The target is an anti-anti-sigma regulatory factor from Bacillaceae: MVPITKGIAILPLIGEVDTERATLLLEETLKKANELKLSHLLFDLSGVMIVDTMVAHQIFKIVDALGLLGVKTILIGIRPEVAQTMIQLGIDFSKITIEANLEQALLGLNLTIDTLG

The starting design is a 70-residue minibinder: SPKERLLKLVAEIIKDRRKRGKSSEGEAEEQFKAVVPILIDFLGLEDEDEIAAFEAEADKIFEEILNEDN

Modelled complex:
Amino acid sequence: MVPITKGIAILPLIGEVDTERATLLLEETLKKANELKLSHLLFDLSGVMIVDTMVAHQIFKIVDALGLLGVKTILIGIRPEVAQTMIQLGIDFSKITIEANLEQALLGLNLTIDTLG
Amino acid sequence: SPKERLLKLVAEIIKDRRKRGKSSEGEAEEQFKAVVPILIDFLGLEDEDEIAAFEAEADKIFEEILNEDN
Repeated sequence: MVPITKGIAILPLIGEVDTERATLLLEETLKKANELKLSHLLFDLSGVMIVDTMVAHQIFKIVDALGLLGVKTILIGIRPEVAQTMIQLGIDFSKITIEANLEQALLGLNLTIDTLG
Repeated sequence: SPKERLLKLVAEIIKDRRKRGKSSEGEAEEQFKAVVPILIDFLGLEDEDEIAAFEAEADKIFEEILNEDN
């Protein structure tokens, strides 16, 4: 996990994500959210080629848990084939912030900060 | 245990947010109680005795971490 600025970090996910790795991911994100006092976490999925049904749901459970704890997650770099799989699995994207890449995510965060300012 | 570690991490995040003025004591309790069912589902706990044990551990951790600082 890499800090970007105060309260914001990016977590690159590389390779295949299975149930065991999703559990380690939840623990890691909770630890770093506490250590870095995060308000936002960017999940970079550009290195993720395949997700199955169970793992997709676990990822969104992580998003839900972090959101309830005041950590907004933003998914970036979702590959088209992964996005198609998530849509076919019935994932409700209306509750999830998704941006094409890091640059777009950072622009969205700046606009949010400006409107609260 | 992994379950206990997750609960403690959740409680520490909530405690830190309350200390920073991001939530009240009542909001901290609501946050913790709302996250517990998500963790139960994430962990795949389906047995009623196992769920009850997790909830009891969650209550213990809430009292130890979030309630003691009052």

The site is mostly helical, with a hydrophobic stretch formed by target Leu26, Leu30, Ile62, Ala65, Leu68 and Leu69, bordered by polar residues including Glu27, Asn34, Lys37 and Lys61. The binder lays its first two helices across it. All structures and binding outcomes here come from computation rather than experiment. Each round makes substitutions in the parent, the best binder so far.

## Round 1: Positions 35 and 42

In helix 2, valine 35 goes to proline and phenylalanine 42 to tyrosine. Val35 rests on target Leu68 and Leu69, while Phe42 nestles among target Ala22, Thr23, Leu26, Gln58, Lys61 and Ile62. The variant's predicted grip loosens sharply. No reliable bound arrangement emerges; proline may disrupt the helix, or the added hydroxyl may fit poorly.

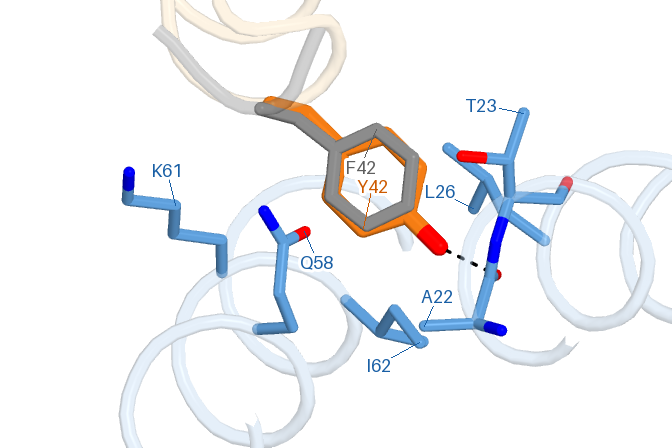
Phenylalanine 42 (gray) to tyrosine (orange), with target Ala22, Thr23, Leu26, Gln58, Lys61 and Ile62 in blue. Each close-up shows one of several predicted models, with close polar atoms joined by dashes; only those that persist from model to model count as bonds in the text.

## Round 2: Positions 12 and 42

Glutamate 12, which grazes target Asn34 from helix 1, goes to leucine, and the closely packed phenylalanine 42 to lysine. Grafting these onto the parent greatly weakens its modelled grip. The binder cannot be placed confidently, perhaps because the new lysine brings positive charge beside target Lys61.

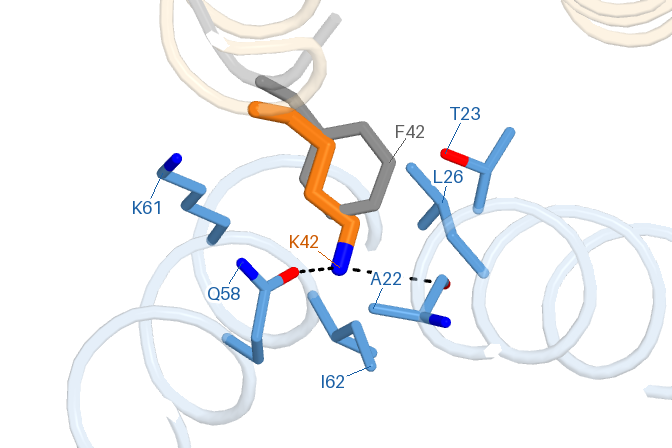
Phenylalanine 42 to lysine, near target Leu26, Lys61 and Ile62.

## Round 3: Positions 16 and 42

Aspartate 16, salt-bridged to target Lys37, goes to glutamate, and phenylalanine 42 to aspartate. Predicted binding stays about level, and the parent is kept. Binder Glu16 hydrogen-bonds to target Asn34, while binder Asp42 still touches target Leu26 and forms a salt bridge with target Lys61. These polar contacts may offset the lost ring.

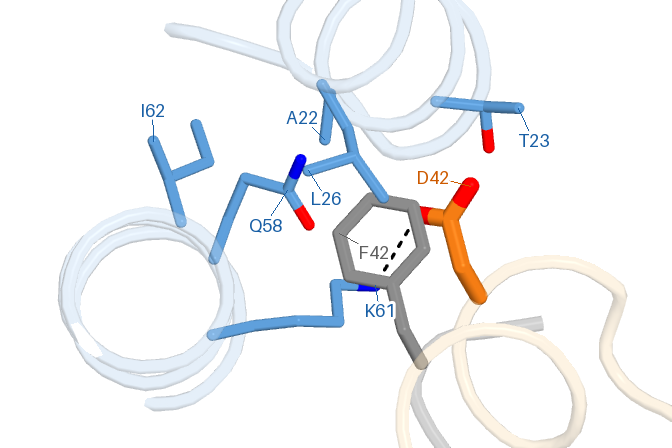
Phenylalanine 42 to aspartate, near target Leu26, Gln58 and Lys61.

## Round 4: Positions 38 and 42

Isoleucine 38, which lies against target Lys61, Asp64, Ala65 and Leu68, goes to alanine, and phenylalanine 42 again to aspartate. The pair is predicted to be strongly affinity-reducing, with no dependable pose. Since binder Asp42 is tolerated in round 3, suspicion falls on the alanine, or on shrinking two neighbouring side chains at once.

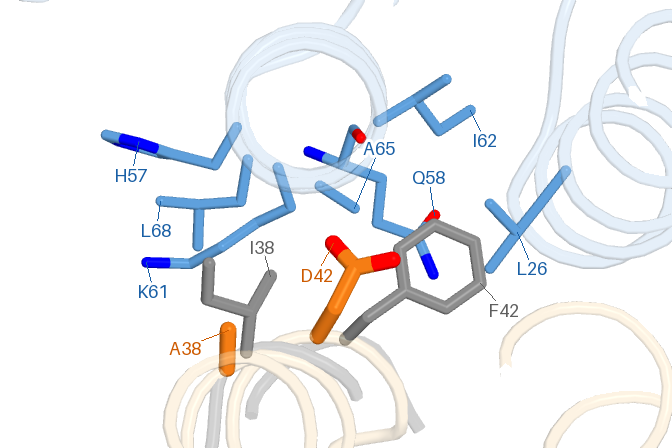
Isoleucine 38 to alanine and phenylalanine 42 to aspartate, laid onto the parent's pose near target Leu26, Lys61, Ala65 and Leu68.

## Round 5: Positions 9 and 12

Leucine 9, packed against target Glu27, Leu30 and Lys31, goes to methionine, and the peripheral glutamate 12 to asparagine. The modelled grip loosens. Binder Met9 misses target Lys31, binder Asn12 finds no steady partner, and binder Leu6 loses target Glu27. Branched leucine may fill this spot better than flexible methionine.

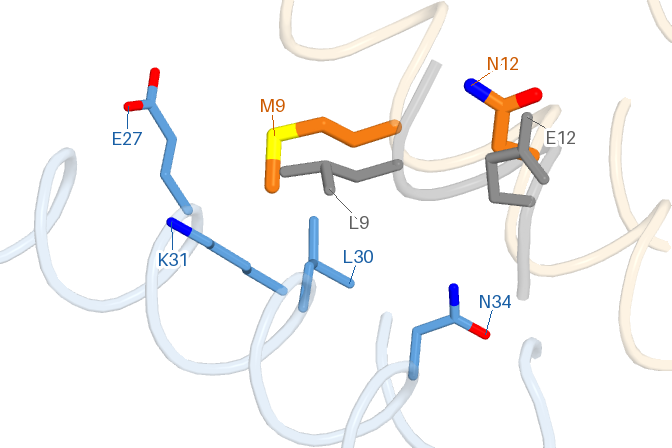
Leucine 9 to methionine and glutamate 12 to asparagine, with target Glu27, Leu30, Lys31 and Asn34.

## Round 6: Positions 38 and 65

Isoleucine 38, spanning target Lys61 to Leu68, goes to valine, as does isoleucine 65, off the interface in helix 3. Grafting both improves the predicted grip, and this becomes the parent. Binder Val38 keeps target Lys61, Asp64 and Ala65 but releases Leu68. Contacts are only lost, here and elsewhere, so they do not explain the gain.

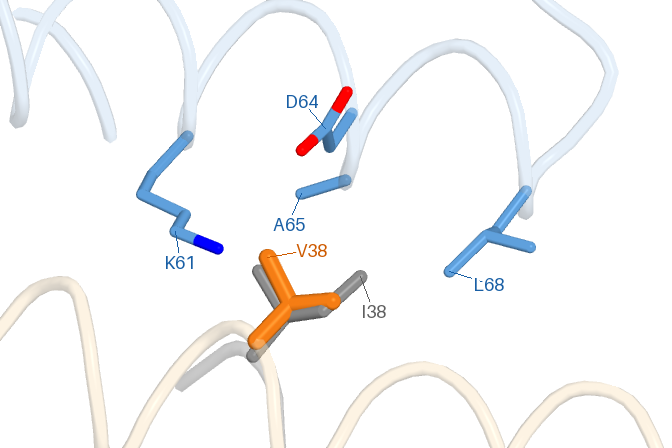
Isoleucine 38 to valine, with target Lys61, Asp64, Ala65 and Leu68.

## Round 7: Positions 5 and 34

Arginine 5, salt-bridged to target Glu27, goes to tyrosine, and alanine 34, touching target Leu68, to isoleucine. Computed binding drops steeply. Binder Tyr5 only brushes target Glu27 and Lys31. Binder Ile34 keeps its partner, but neighbouring Val38 loses target Lys61 and Asp64. The missing salt bridge or a shifted helix 2 could be responsible.

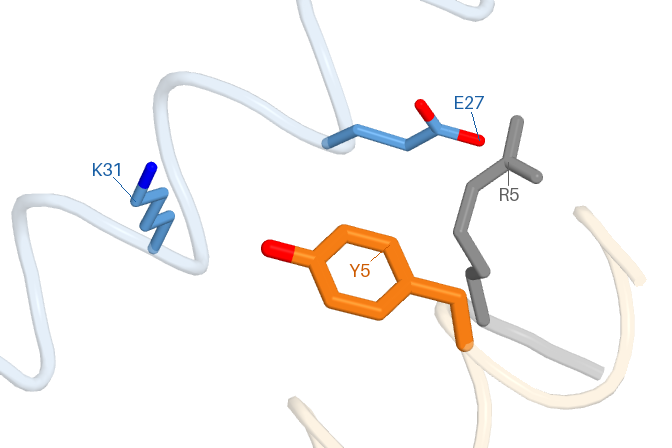
Arginine 5 to tyrosine, beside target Glu27 and Lys31.

## Round 8: Positions 13 and 34

Isoleucine 13, seated among target Leu30, Asn34 and Leu69, goes to lysine, and alanine 34, on target Leu68, to serine. The prediction classes this as strongly affinity-reducing and finds no trustworthy pose. Burying a charge between leucines is a likely cost, though the serine may contribute.

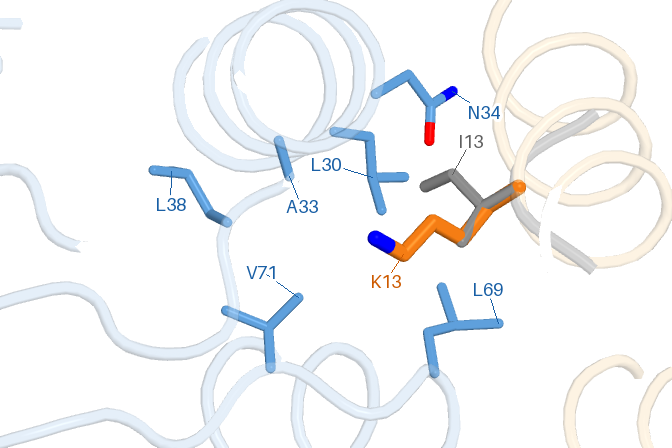
Isoleucine 13 to lysine, near target Leu30, Asn34 and Leu69.

## Round 9: Positions 35 and 66

Valine 35, on target Leu68 and Leu69, goes to leucine, and leucine 66, off the interface in helix 3, to methionine. The predicted grip tightens, and both are carried forward. Binder Leu35 now also reaches target Ala65. Binder Asp16 and Arg20 gain hydrogen bonds to target Asn34, and binder Arg17 regains one to the backbone of target Leu69, although helix 1 sheds some packing. The longer side chain plausibly seats the binder better, but it is not tested alone.

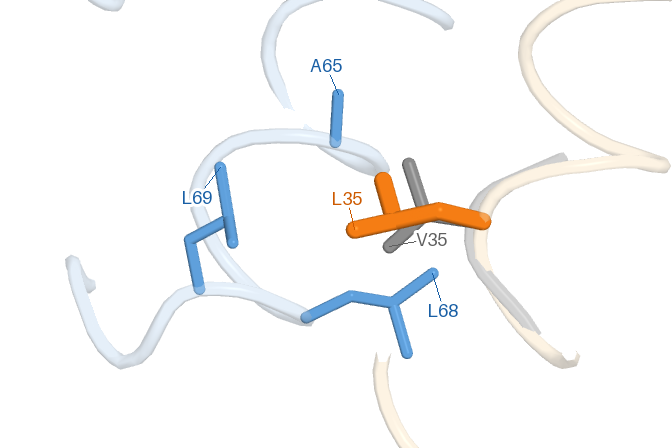
Valine 35 to leucine, with target Ala65, Leu68 and Leu69.

## Round 10: Positions 31 and 54

Glutamine 31, hydrogen-bonded to the backbone of target Leu68, goes to leucine, and phenylalanine 54, off the interface in helix 3, to tyrosine. Adding these leaves the modelled grip essentially unchanged, so neither is kept. Binder Leu31 leans on target Leu68 and Leu69, apparently trading a hydrogen bond for comparable hydrophobic contact.

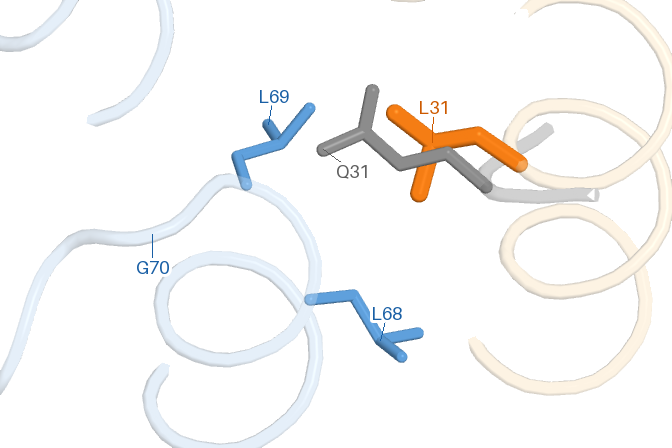
Glutamine 31 to leucine, with target Leu68, Leu69 and Gly70.

## Round 11: Positions 5, 10, 34 and 35

Arginine 5 goes to leucine, valine 10 to leucine, alanine 34 to methionine and leucine 35 to phenylalanine. The first pairs with target Glu27, the second skims target Leu30, and the others share target Leu68. Predicted binding falls heavily, and no convincing complex forms. Three enlarged side chains may crowd the interface just as a salt bridge is removed.

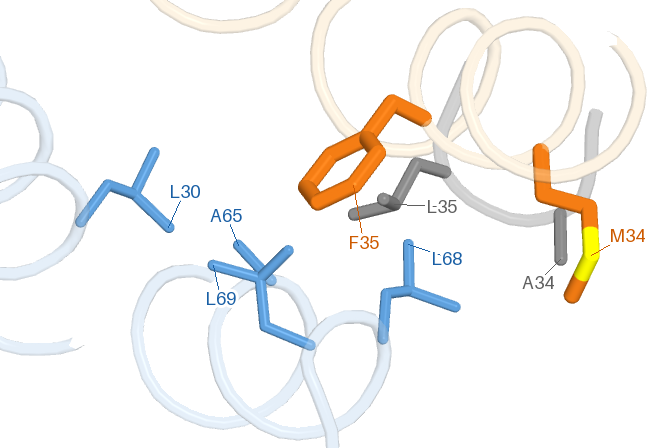
Leucine 35 to phenylalanine and alanine 34 to methionine, with target Leu30, Ala65, Leu68 and Leu69.

## Round 12: Positions 5, 16, 20 and 38

Arginine 5 goes to glutamate, aspartate 16 to glutamate, arginine 20 to isoleucine and valine 38 to arginine. Arg5 pairs with target Glu27, the middle two bond to target Asn34, and Val38 covers target Lys61, Asp64 and Ala65. The set is predicted to reduce affinity severely, leaving the pose uncertain. Repulsion is plausible, with glutamate facing target Glu27 and a bulky arginine beside target Lys61.

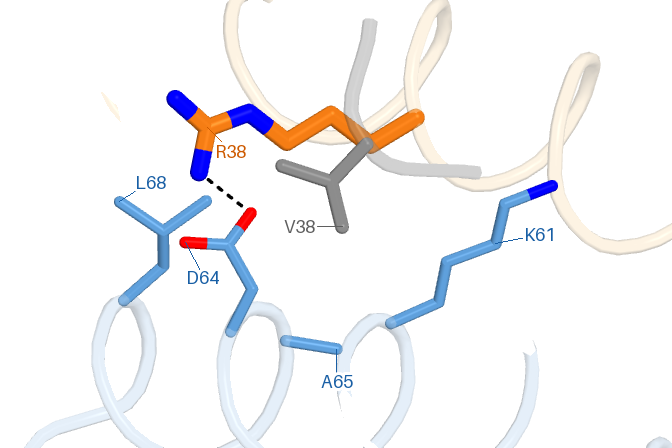
Valine 38 to arginine, with target Lys61, Asp64, Ala65 and Leu68.

## Round 13: Positions 9, 20, 35 and 41

Leucine 9 goes to histidine, arginine 20 to methionine, leucine 35 to phenylalanine and aspartate 41 to glycine. Their target partners include Glu27, Asn34, Leu68 and Lys61, respectively. The computed grip loosens greatly. Binder Phe35 adds target Leu30 and binder His9 bonds to the backbone of target Glu27, but position 20 loses its hydrogen bond and position 41 its salt bridge. Those losses, with glycine's tendency to destabilize helices, may outweigh the new contacts.

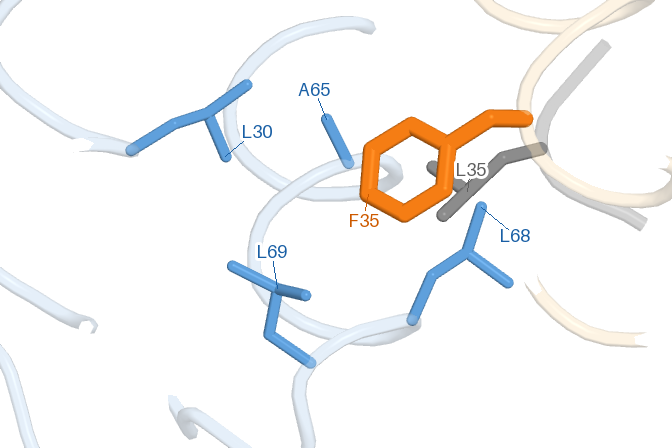
Leucine 35 to phenylalanine, with target Leu30, Ala65, Leu68 and Leu69.

## Round 14: Positions 17 and 42

Arginine 17, which lies against target Leu69 and bonds to its backbone, goes to glutamate, and phenylalanine 42, between target Leu26 and Ile62, to methionine. Grafting these in markedly weakens the predicted grip. Binder Glu17 hardly reaches target Leu69, binder Met42 misses target Thr23 and Gln58, and the hydrogen bonds to target Asn34 disappear. Both ends of the interface probably suffer.

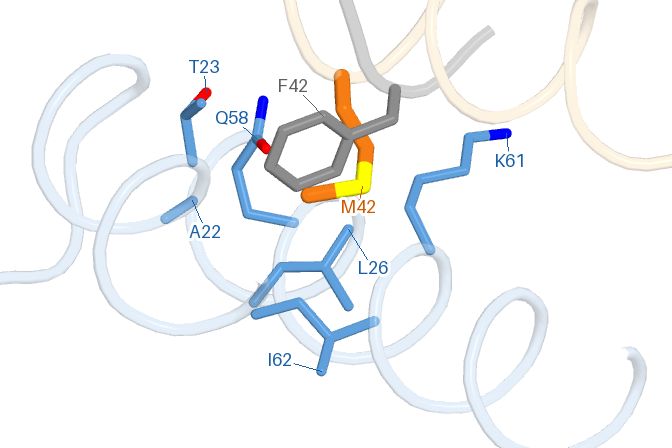
Phenylalanine 42 to methionine, near target Thr23, Leu26, Gln58 and Ile62.

## Round 15: Positions 31, 34, 43 and 69

Glutamine 31 goes to leucine, alanine 34 to arginine, leucine 43 to phenylalanine and aspartate 69 to proline. The first two contact target Leu68; the others, in helix 2 and the tail, have no steady target partner. Predicted binding goes up, making this the parent. Binder Leu31 and Arg34 both rest on target Leu68, and binder Phe43 grazes target Thr23 and Met54. Broader packing may help; since binder Leu31 brings no gain in round 10, the other substitutions or the combination probably matter.

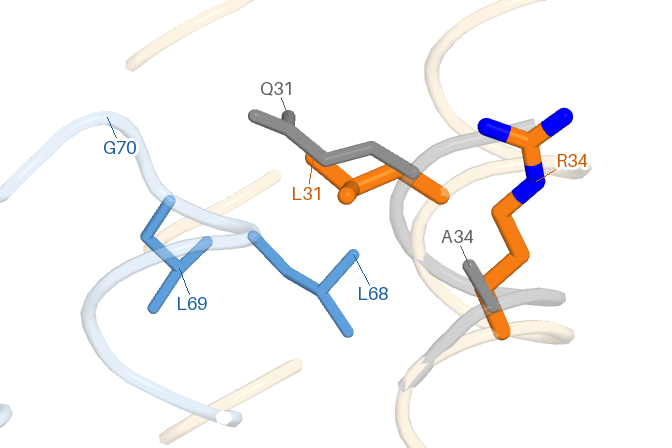
Glutamine 31 to leucine and alanine 34 to arginine, with target Leu68, Leu69 and Gly70.

## Round 16: Positions 33 and 40

Lysine 33 goes to arginine and isoleucine 40 to valine, both in helix 2 without steady target contact. The pair is predicted to be roughly affinity-neutral and is not kept. Neither new side chain engages the target, which likely explains the indifference.

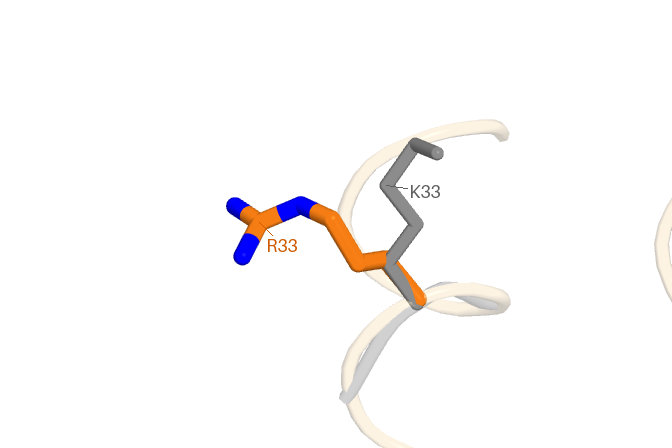
Lysine 33 to arginine, with no target residue close enough to draw.

## Round 17: Positions 6 and 20

Leucine 6, on target Leu26 and Glu27, goes to phenylalanine, and arginine 20, contacting target Asn34 and Lys37, to alanine. The modelled grip loosens sharply. Binder Phe6 adds target Thr23, but binder Ala20 has no steady contact, and binder Asp41 loses its backbone hydrogen bond to target His57. The ring may displace the binder, or the arginine's contacts may be missed.

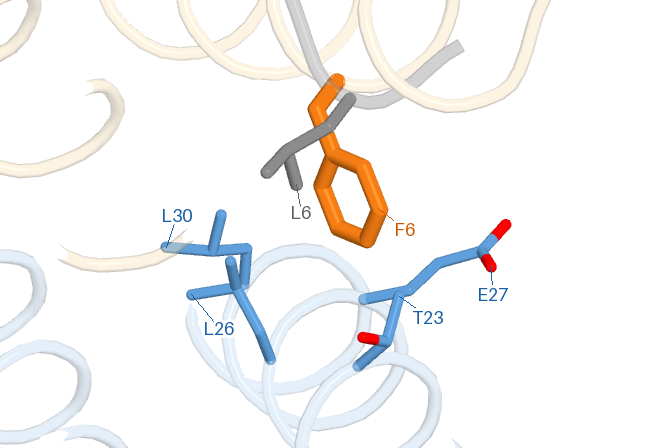
Leucine 6 to phenylalanine, with target Thr23, Leu26, Glu27 and Leu30.

## What the predictions favor

The best design comes from round 15, includes the substitutions of rounds 6 and 9, and is predicted to bind far better than the start: SPKERLLKLVAEIIKDRRKRGKSSEGEAEELFKRLVPVLIDFFGLEDEDEIAAFEAEADKIFEEVMNEPN

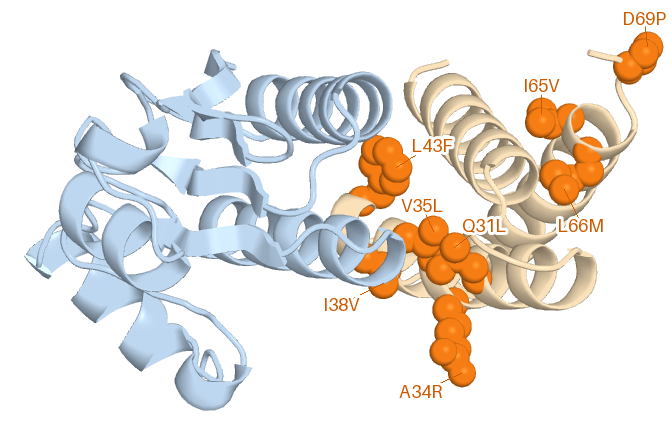
The final complex, with the target pale blue, the binder pale orange and side chains that differ from the start as orange spheres.

The predictions favor medium-sized aliphatic side chains over the target's leucine-rich surface: binder Leu6, Leu9 and Ile13 on helix 1, and Leu35 and Val38 on helix 2. Binder Leu31 and Arg34 add cover over target Leu68. Binder Phe42 fills the space around target Leu26 and Ile62; aspartate, pairing with target Lys61, matches it in only one combination.

Around the edge, they favor complementary polar partners. Binder Arg5 and Asp41 form salt bridges with target Glu27 and Lys61, binder Asp16 and Arg20 hydrogen-bond to target Asn34, and binder Arg17 holds the backbone of target Leu69.

They disfavor variants that remove these polar anchors, put lysine at binder position 13 or 42, put alanine or arginine at 38, bring aromatic bulk to 6 or 35, or place proline or glycine in helix 2. Because every round changes several residues together, each single-position preference remains an inference.